Nanobody recognition of an HPr family phosphocarrier protein

The target is an HPr family phosphocarrier protein from Eubacteriales.

Target sequence: MIKVPVNFKRTEDAVEFVKIANEYPFQMDLASGSRIVDAKSLLGTIAISQAEGLSLRIYSNPSPSTEQLLNAMQNYL

Starting nanobody, numbered sequentially along the chain: QLQLVESGGGLVQAGGSMRLSCAASRNIKTDIVGWHRQAPGKQRELVAKIHFIRTDYADSVKGRFTISRDNTKNTVYLQMNSLKVEDTAVYYCAAYDVLYDEEYWGQGTQVTVSS

Structure prediction before any mutation:
Amino acid sequence: MIKVPVNFKRTEDAVEFVKIANEYPFQMDLASGSRIVDAKSLLGTIAISQAEGLSLRIYSNPSPSTEQLLNAMQNYL
Amino acid sequence: QLQLVESGGGLVQAGGSMRLSCAASRNIKTDIVGWHRQAPGKQRELVAKIHFIRTDYADSVKGRFTISRDNTKNTVYLQMNSLKVEDTAVYYCAAYDVLYDEEYWGQGTQVTVSS
């Protein structure tokens, strides 16, 4: 499992983030403490987007695809 | 494996400036890289960190220190301005590999600020 900090400047950033997340086959969650939402869910991502201590959890081993995902999401990490 | 080598430390008068460099043995584009410091008899503290475009600073150094990165050289810098005697410490470069959940540390470089 890969964990990385996430920071959305605006709630609208969730739209592009979710679009990128849906381009990859990995299961992924956004988490803040005990709150967990599917990172591929637009409504879920919006709901948690302004939470403190937000992190992305990628349920995969490291691979070229996970590195590519992180690079694609870099504006929100 | 990742090796980190700090350089640029030394003796400087209060009010002066100094730049530290942290050279990495591989690409650190996705890593969280930070500078920590430890003064004698004190706990090690985070000074600054950088991840992609986001930077964070300890309150004690905000406005005086700047962290930056040159990915083409696999190097992270700490520009330290308006140095105070209280900034005297061993400064450590640290990197967290978010892909493999591994933490790496340099050997440290001494910064001494004299009044």

All structures and binding effects described here are predicted by computation, and none has been measured.

1. The mutant combining Ile32Met in the binder's CDR1 with Val98Ile in CDR3 is predicted to bind worse than the starting design, which remains the baseline. Neither design can be placed reliably on the target, so contacts cannot explain the difference.

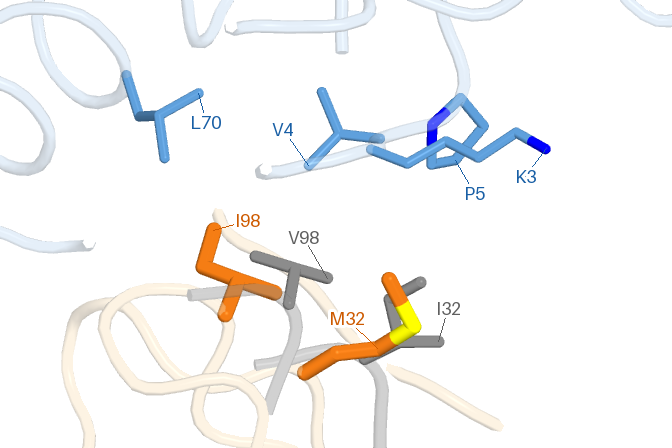
Binder mutations Ile32Met and Val98Ile with target Lys3, Val4, Pro5 and Leu70, showing old side chains in gray, new ones in orange and target residues in blue. Only one of the repeated predictions is pictured each time, with dashes for its possible hydrogen bonds; the description keeps to bonds found in a majority of the models.

2. Phe52Tyr, in CDR2, is predicted to leave binding about the same. The binding mode is uncertain with or without the added hydroxyl, and the baseline keeps phenylalanine.

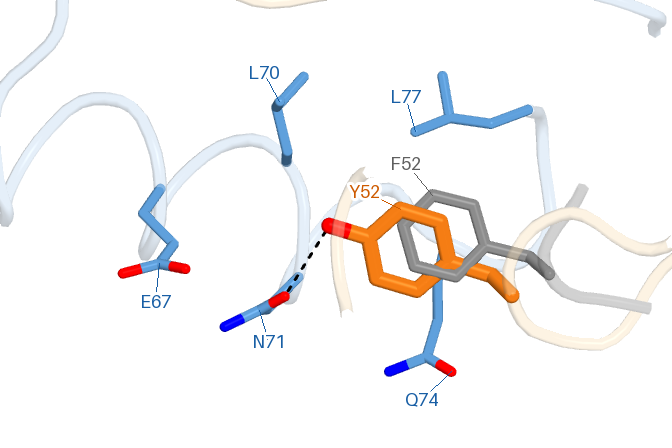
Phe52Tyr with target Glu67, Leu70, Asn71, Gln74 and Leu77.

3. His51Phe, also in CDR2, is predicted to be helpful. The nanobody now takes up a well-defined position, with its new ring against Val4 and Pro5 of a target strand and Leu77 of a target loop. These three residues form a nonpolar patch, which probably suits a phenyl ring better than a polar imidazole. This mutant becomes the baseline.

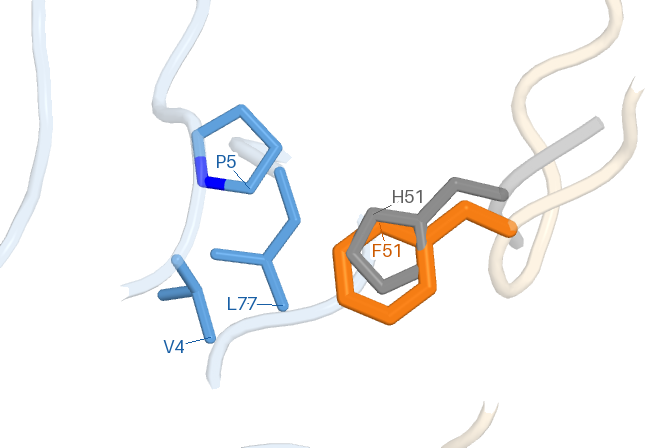
His51Phe with target Val4, Pro5 and Leu77.

4. With Phe52Leu and the CDR3 mutation Tyr100Lys, the nanobody is predicted to bind far worse. In the baseline, binder Phe52 lies against the target's helical Leu70, Asn71 and Gln74 as well as Leu77, while binder Tyr100 rests on target loop residue Pro62. The mutant has no dependable placement and is dropped. Losing either ring could be responsible.

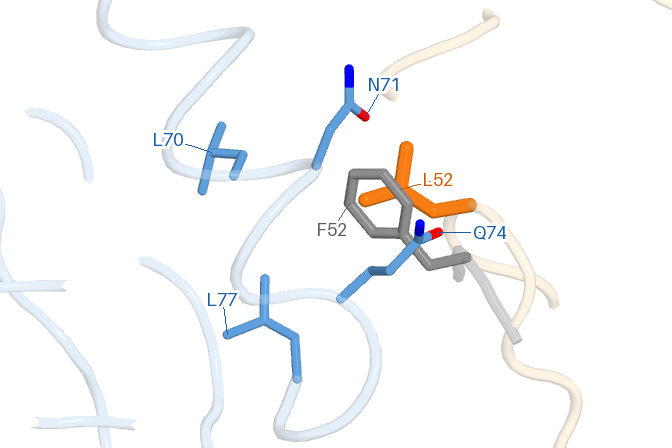
Phe52Leu with target Leu70, Asn71, Gln74 and Leu77.

5. Phe52Trp together with Tyr100Ile is predicted to be very harmful, and the baseline stands. The contacts with the target helix and Pro62 can no longer be assigned. Tryptophan may be too bulky, or branched isoleucine may fit proline poorly, but the two effects cannot be separated.

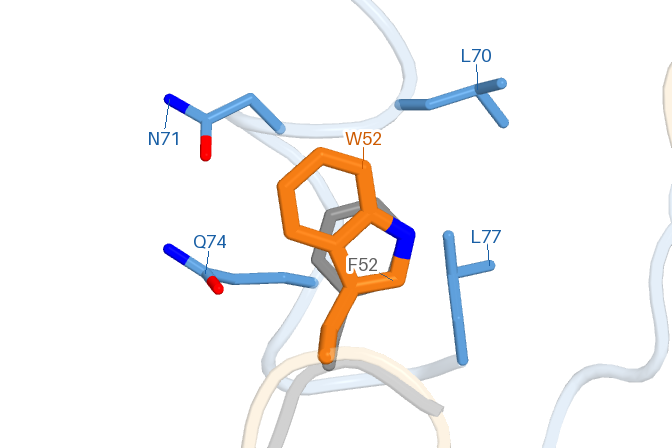
Phe52Trp with target Leu70, Asn71, Gln74 and Leu77.

6. The single mutant Tyr100Phe is predicted to bind worse, so tyrosine stays. Both rings lie against target Pro62. The hydroxyl therefore seems to contribute something, although the contacts do not reveal what.

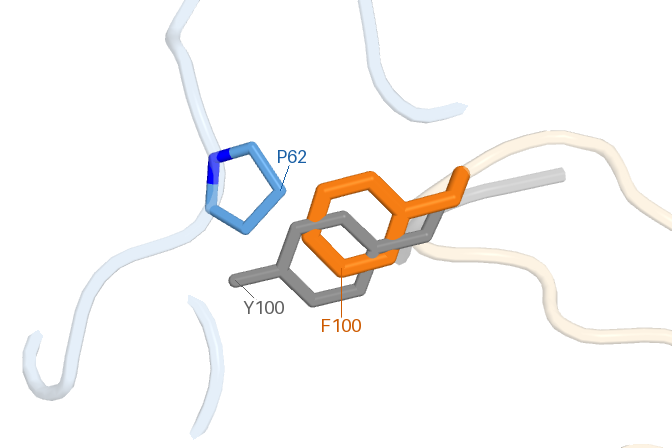
Tyr100Phe with target Pro62.

7. Pairing Phe52Leu with Arg54Phe in CDR2 makes predicted binding far worse. Binder Arg54 touches and hydrogen-bonds to target loop residue Asn7 in the baseline, and a phenylalanine side chain cannot supply that bond. This loss, the smaller side chain at binder position 52, or both may explain why the complex becomes ill-defined. Neither mutation is kept.

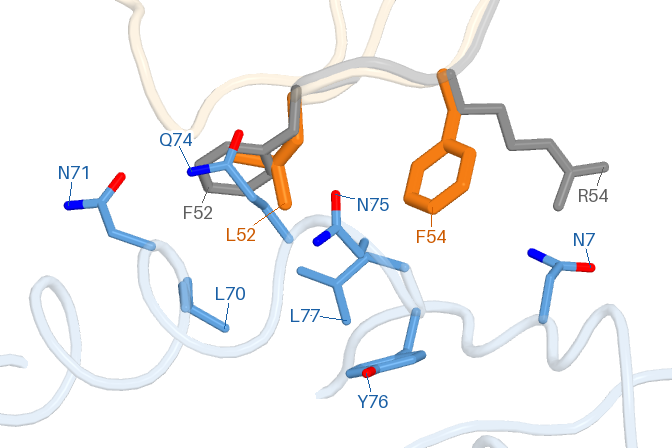
Phe52Leu and Arg54Phe, overlaid on the baseline pose, with target Asn7, Leu70, Asn71, Gln74 and Leu77.

8. The mutant carrying Phe51Leu and Tyr100Ala is predicted to bind much worse and is set aside. It gives up the rings that cover target Val4, Pro5 and Leu77 at one site and Pro62 at another, and its orientation becomes uncertain. Reduced packing at either site is a plausible cause.

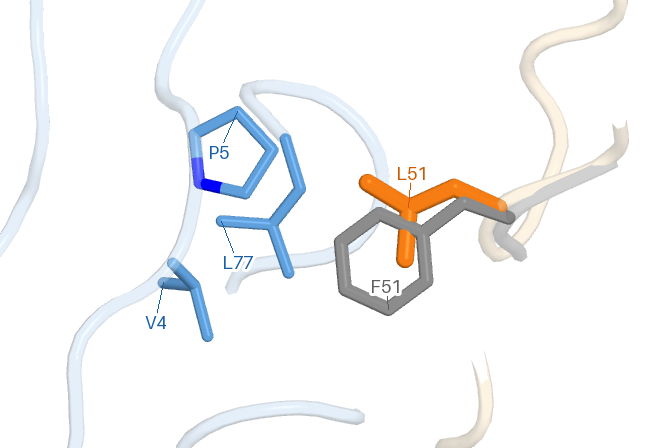
Phe51Leu, overlaid on the baseline pose, with target Val4, Pro5 and Leu77.

9. Phe51Met alone is predicted to be strongly harmful. The defined fit against target Val4, Pro5 and Leu77 gives way to an unreliable model. Because methionine is also nonpolar, this patch appears to need the flat, rigid shape of phenylalanine as well as its hydrophobicity. The baseline retains Phe51.

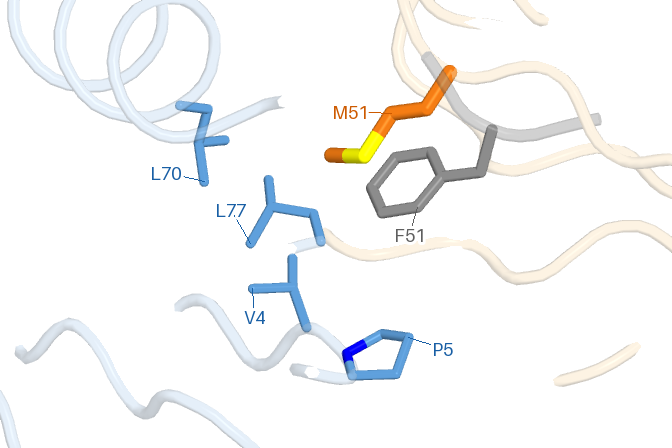
Phe51Met with target Val4, Pro5, Leu70 and Leu77.

10. Ile53Thr, in CDR2, is predicted to improve binding and joins His51Phe in the baseline. Isoleucine leans on target Asn75, whereas threonine makes no lasting contact with the target. The contacts do not account for the gain, though a smaller, more polar residue may be easier to accommodate here.

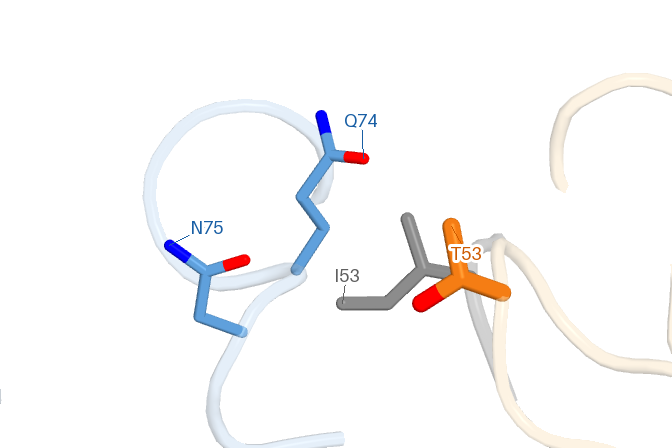
Ile53Thr with target Gln74 and Asn75.

11. Thr30Arg in CDR1, combined with Tyr100Met, is predicted to bind far worse and is not adopted. Binder Thr30 only grazes target Glu67 and Leu70 in the baseline. Arginine could in principle pair with the glutamate, but no trustworthy arrangement emerges. Removal of the ring from target Pro62 may be to blame, so arginine cannot be judged separately.

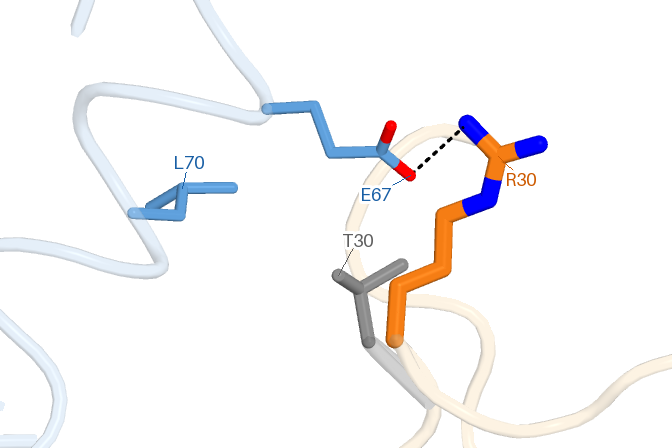
Thr30Arg with target Glu67 and Leu70.

12. Leu99Gln, in CDR3, is predicted to be harmless but of no clear benefit. Glutamine preserves leucine's contacts with target Ile2, Pro62 and Leu70 and adds a hydrogen bond to target Thr66. The cost of stripping water from the amide may cancel the value of that bond. The baseline keeps leucine.

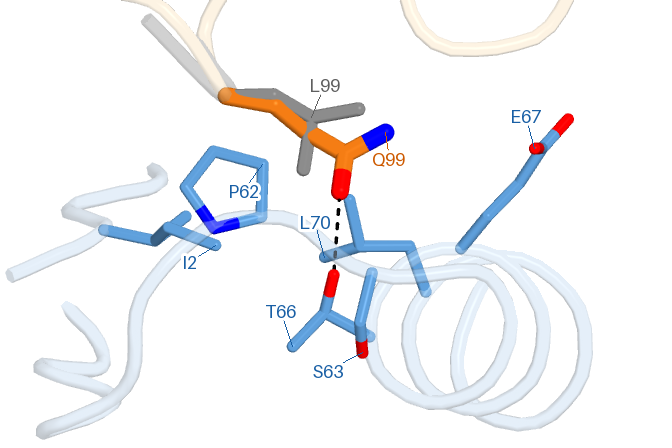
Leu99Gln with target Ile2, Pro62, Thr66 and Leu70.

13. When Phe51Leu accompanies Val98Thr, predicted binding is far worse, and the baseline is unchanged. Binder Phe51 and Val98 both touch target Val4 beforehand, while the mutant has no settled binding mode. Threonine may bring unwelcome polarity to this patch, but the Phe51Met result suggests that losing the ring could be enough.

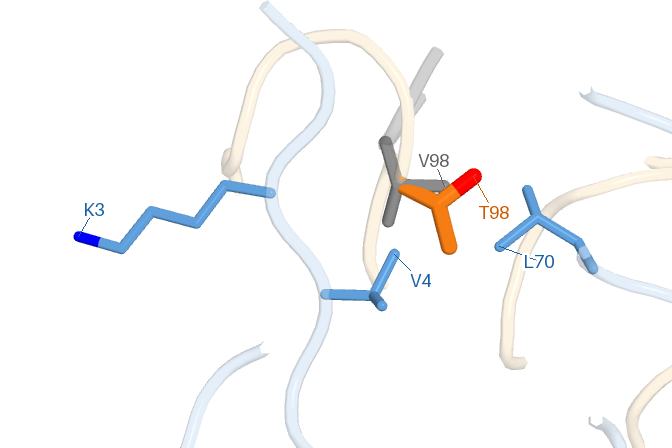
Val98Thr with target Lys3, Val4 and Leu70.

14. The CDR1 mutant with Lys29Asn and Thr30Gln is predicted to bind better. Binder position 29 loses its faint contact with target Asn71. At binder position 30, where threonine only brushed the target helix, glutamine sits against Glu67 and Leu70 and forms hydrogen bonds to the Glu67 backbone and to Asn71. Its longer reach is a plausible explanation, although neither mutation is tested alone. Both enter the baseline.

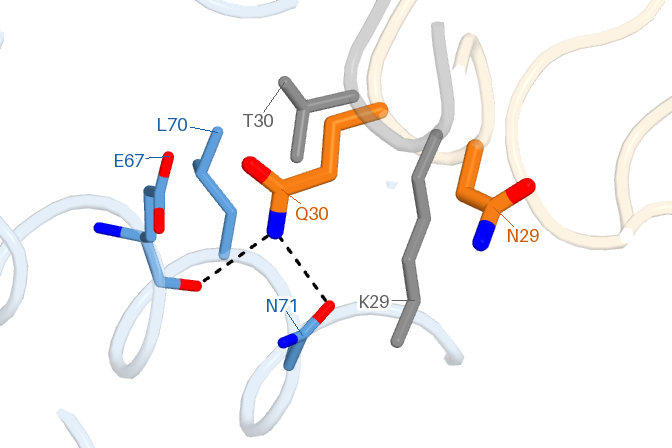
Lys29Asn and Thr30Gln with target Glu67, Leu70 and Asn71.

15. Tyr100Asp is predicted to be severely harmful and is discarded. The contact with target Pro62 gives way to an uncertain complex. A short, charged side chain is probably a poor substitute for an aromatic face against proline, which fits the milder loss with phenylalanine.

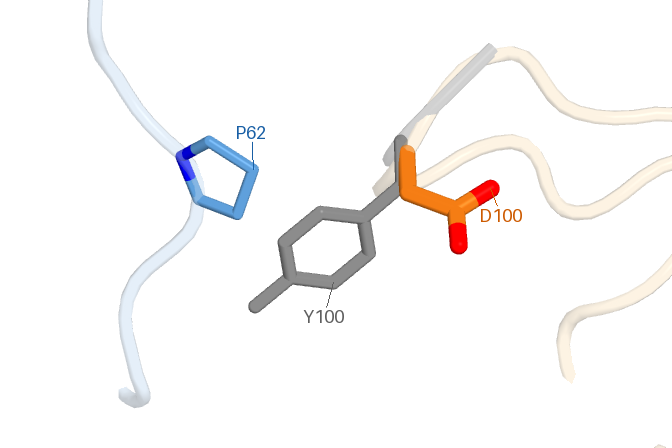
Tyr100Asp, overlaid on the baseline pose, with target Pro62.

16. Gln30Phe together with the CDR3 mutation Glu102Arg is predicted to be helpful, and both are kept. Binder Phe30 gives up glutamine's hydrogen bonds and lies across target Glu67, Leu70 and Asn71, while position 102 has no persistent target contact before or after. Elsewhere, binder Arg54 regains its hydrogen bond to target Asn7, absent in the preceding baseline, and binder Leu99 loses contact with target Leu70. Ring packing may outweigh the lost bonds, but these shifts or the charge reversal could also contribute.

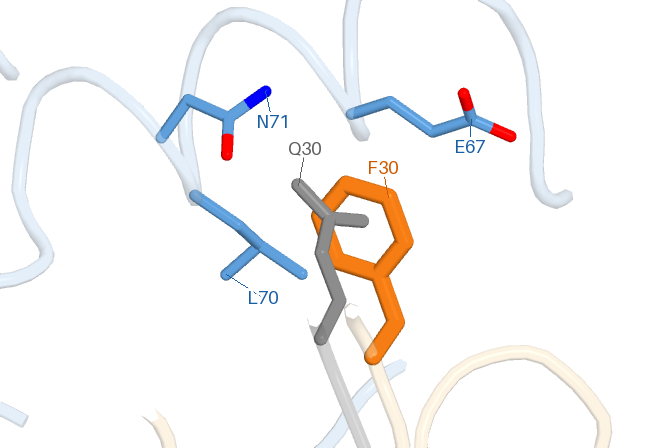
Gln30Phe with target Glu67, Leu70 and Asn71.

This last mutant is the best design overall. It carries Lys29Asn, Thr30Phe, His51Phe, Ile53Thr and Glu102Arg, has a confidently modelled interface, and is predicted to bind far better than the starting nanobody.

Final sequence: QLQLVESGGGLVQAGGSMRLSCAASRNINFDIVGWHRQAPGKQRELVAKIFFTRTDYADSVKGRFTISRDNTKNTVYLQMNSLKVEDTAVYYCAAYDVLYDREYWGQGTQVTVSS

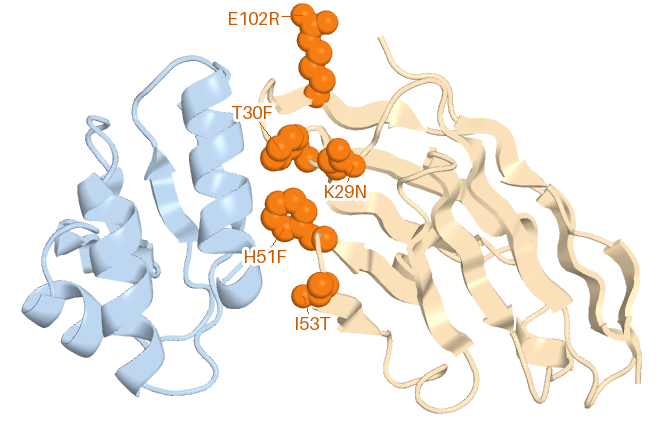
The final complex, with the target in pale blue, the binder in pale orange and side chains that differ from the start as orange spheres.

The predictions favor a binder that meets this target with aromatic rings. The clearest preferences, each supported by single mutants, are for binder Phe51 on target Val4, Pro5 and Leu77, and binder Tyr100 on target Pro62. Binder Phe30 and Phe52 cover the target helix around Leu70, though the support for them comes from paired mutations. Around these rings, the binder's nonpolar Ile32 and Val98 meet the target strand, its Arg54 hydrogen-bonds to target Asn7, and its Leu99 touches target Pro62 and Glu67.

On the binder, the predictions also prefer threonine to isoleucine at position 53 and tolerate glutamine at 99. They argue against histidine or methionine at 51, against giving up tyrosine at 100, especially for aspartate, and more tentatively against leucine at 51 or leucine or tryptophan at 52.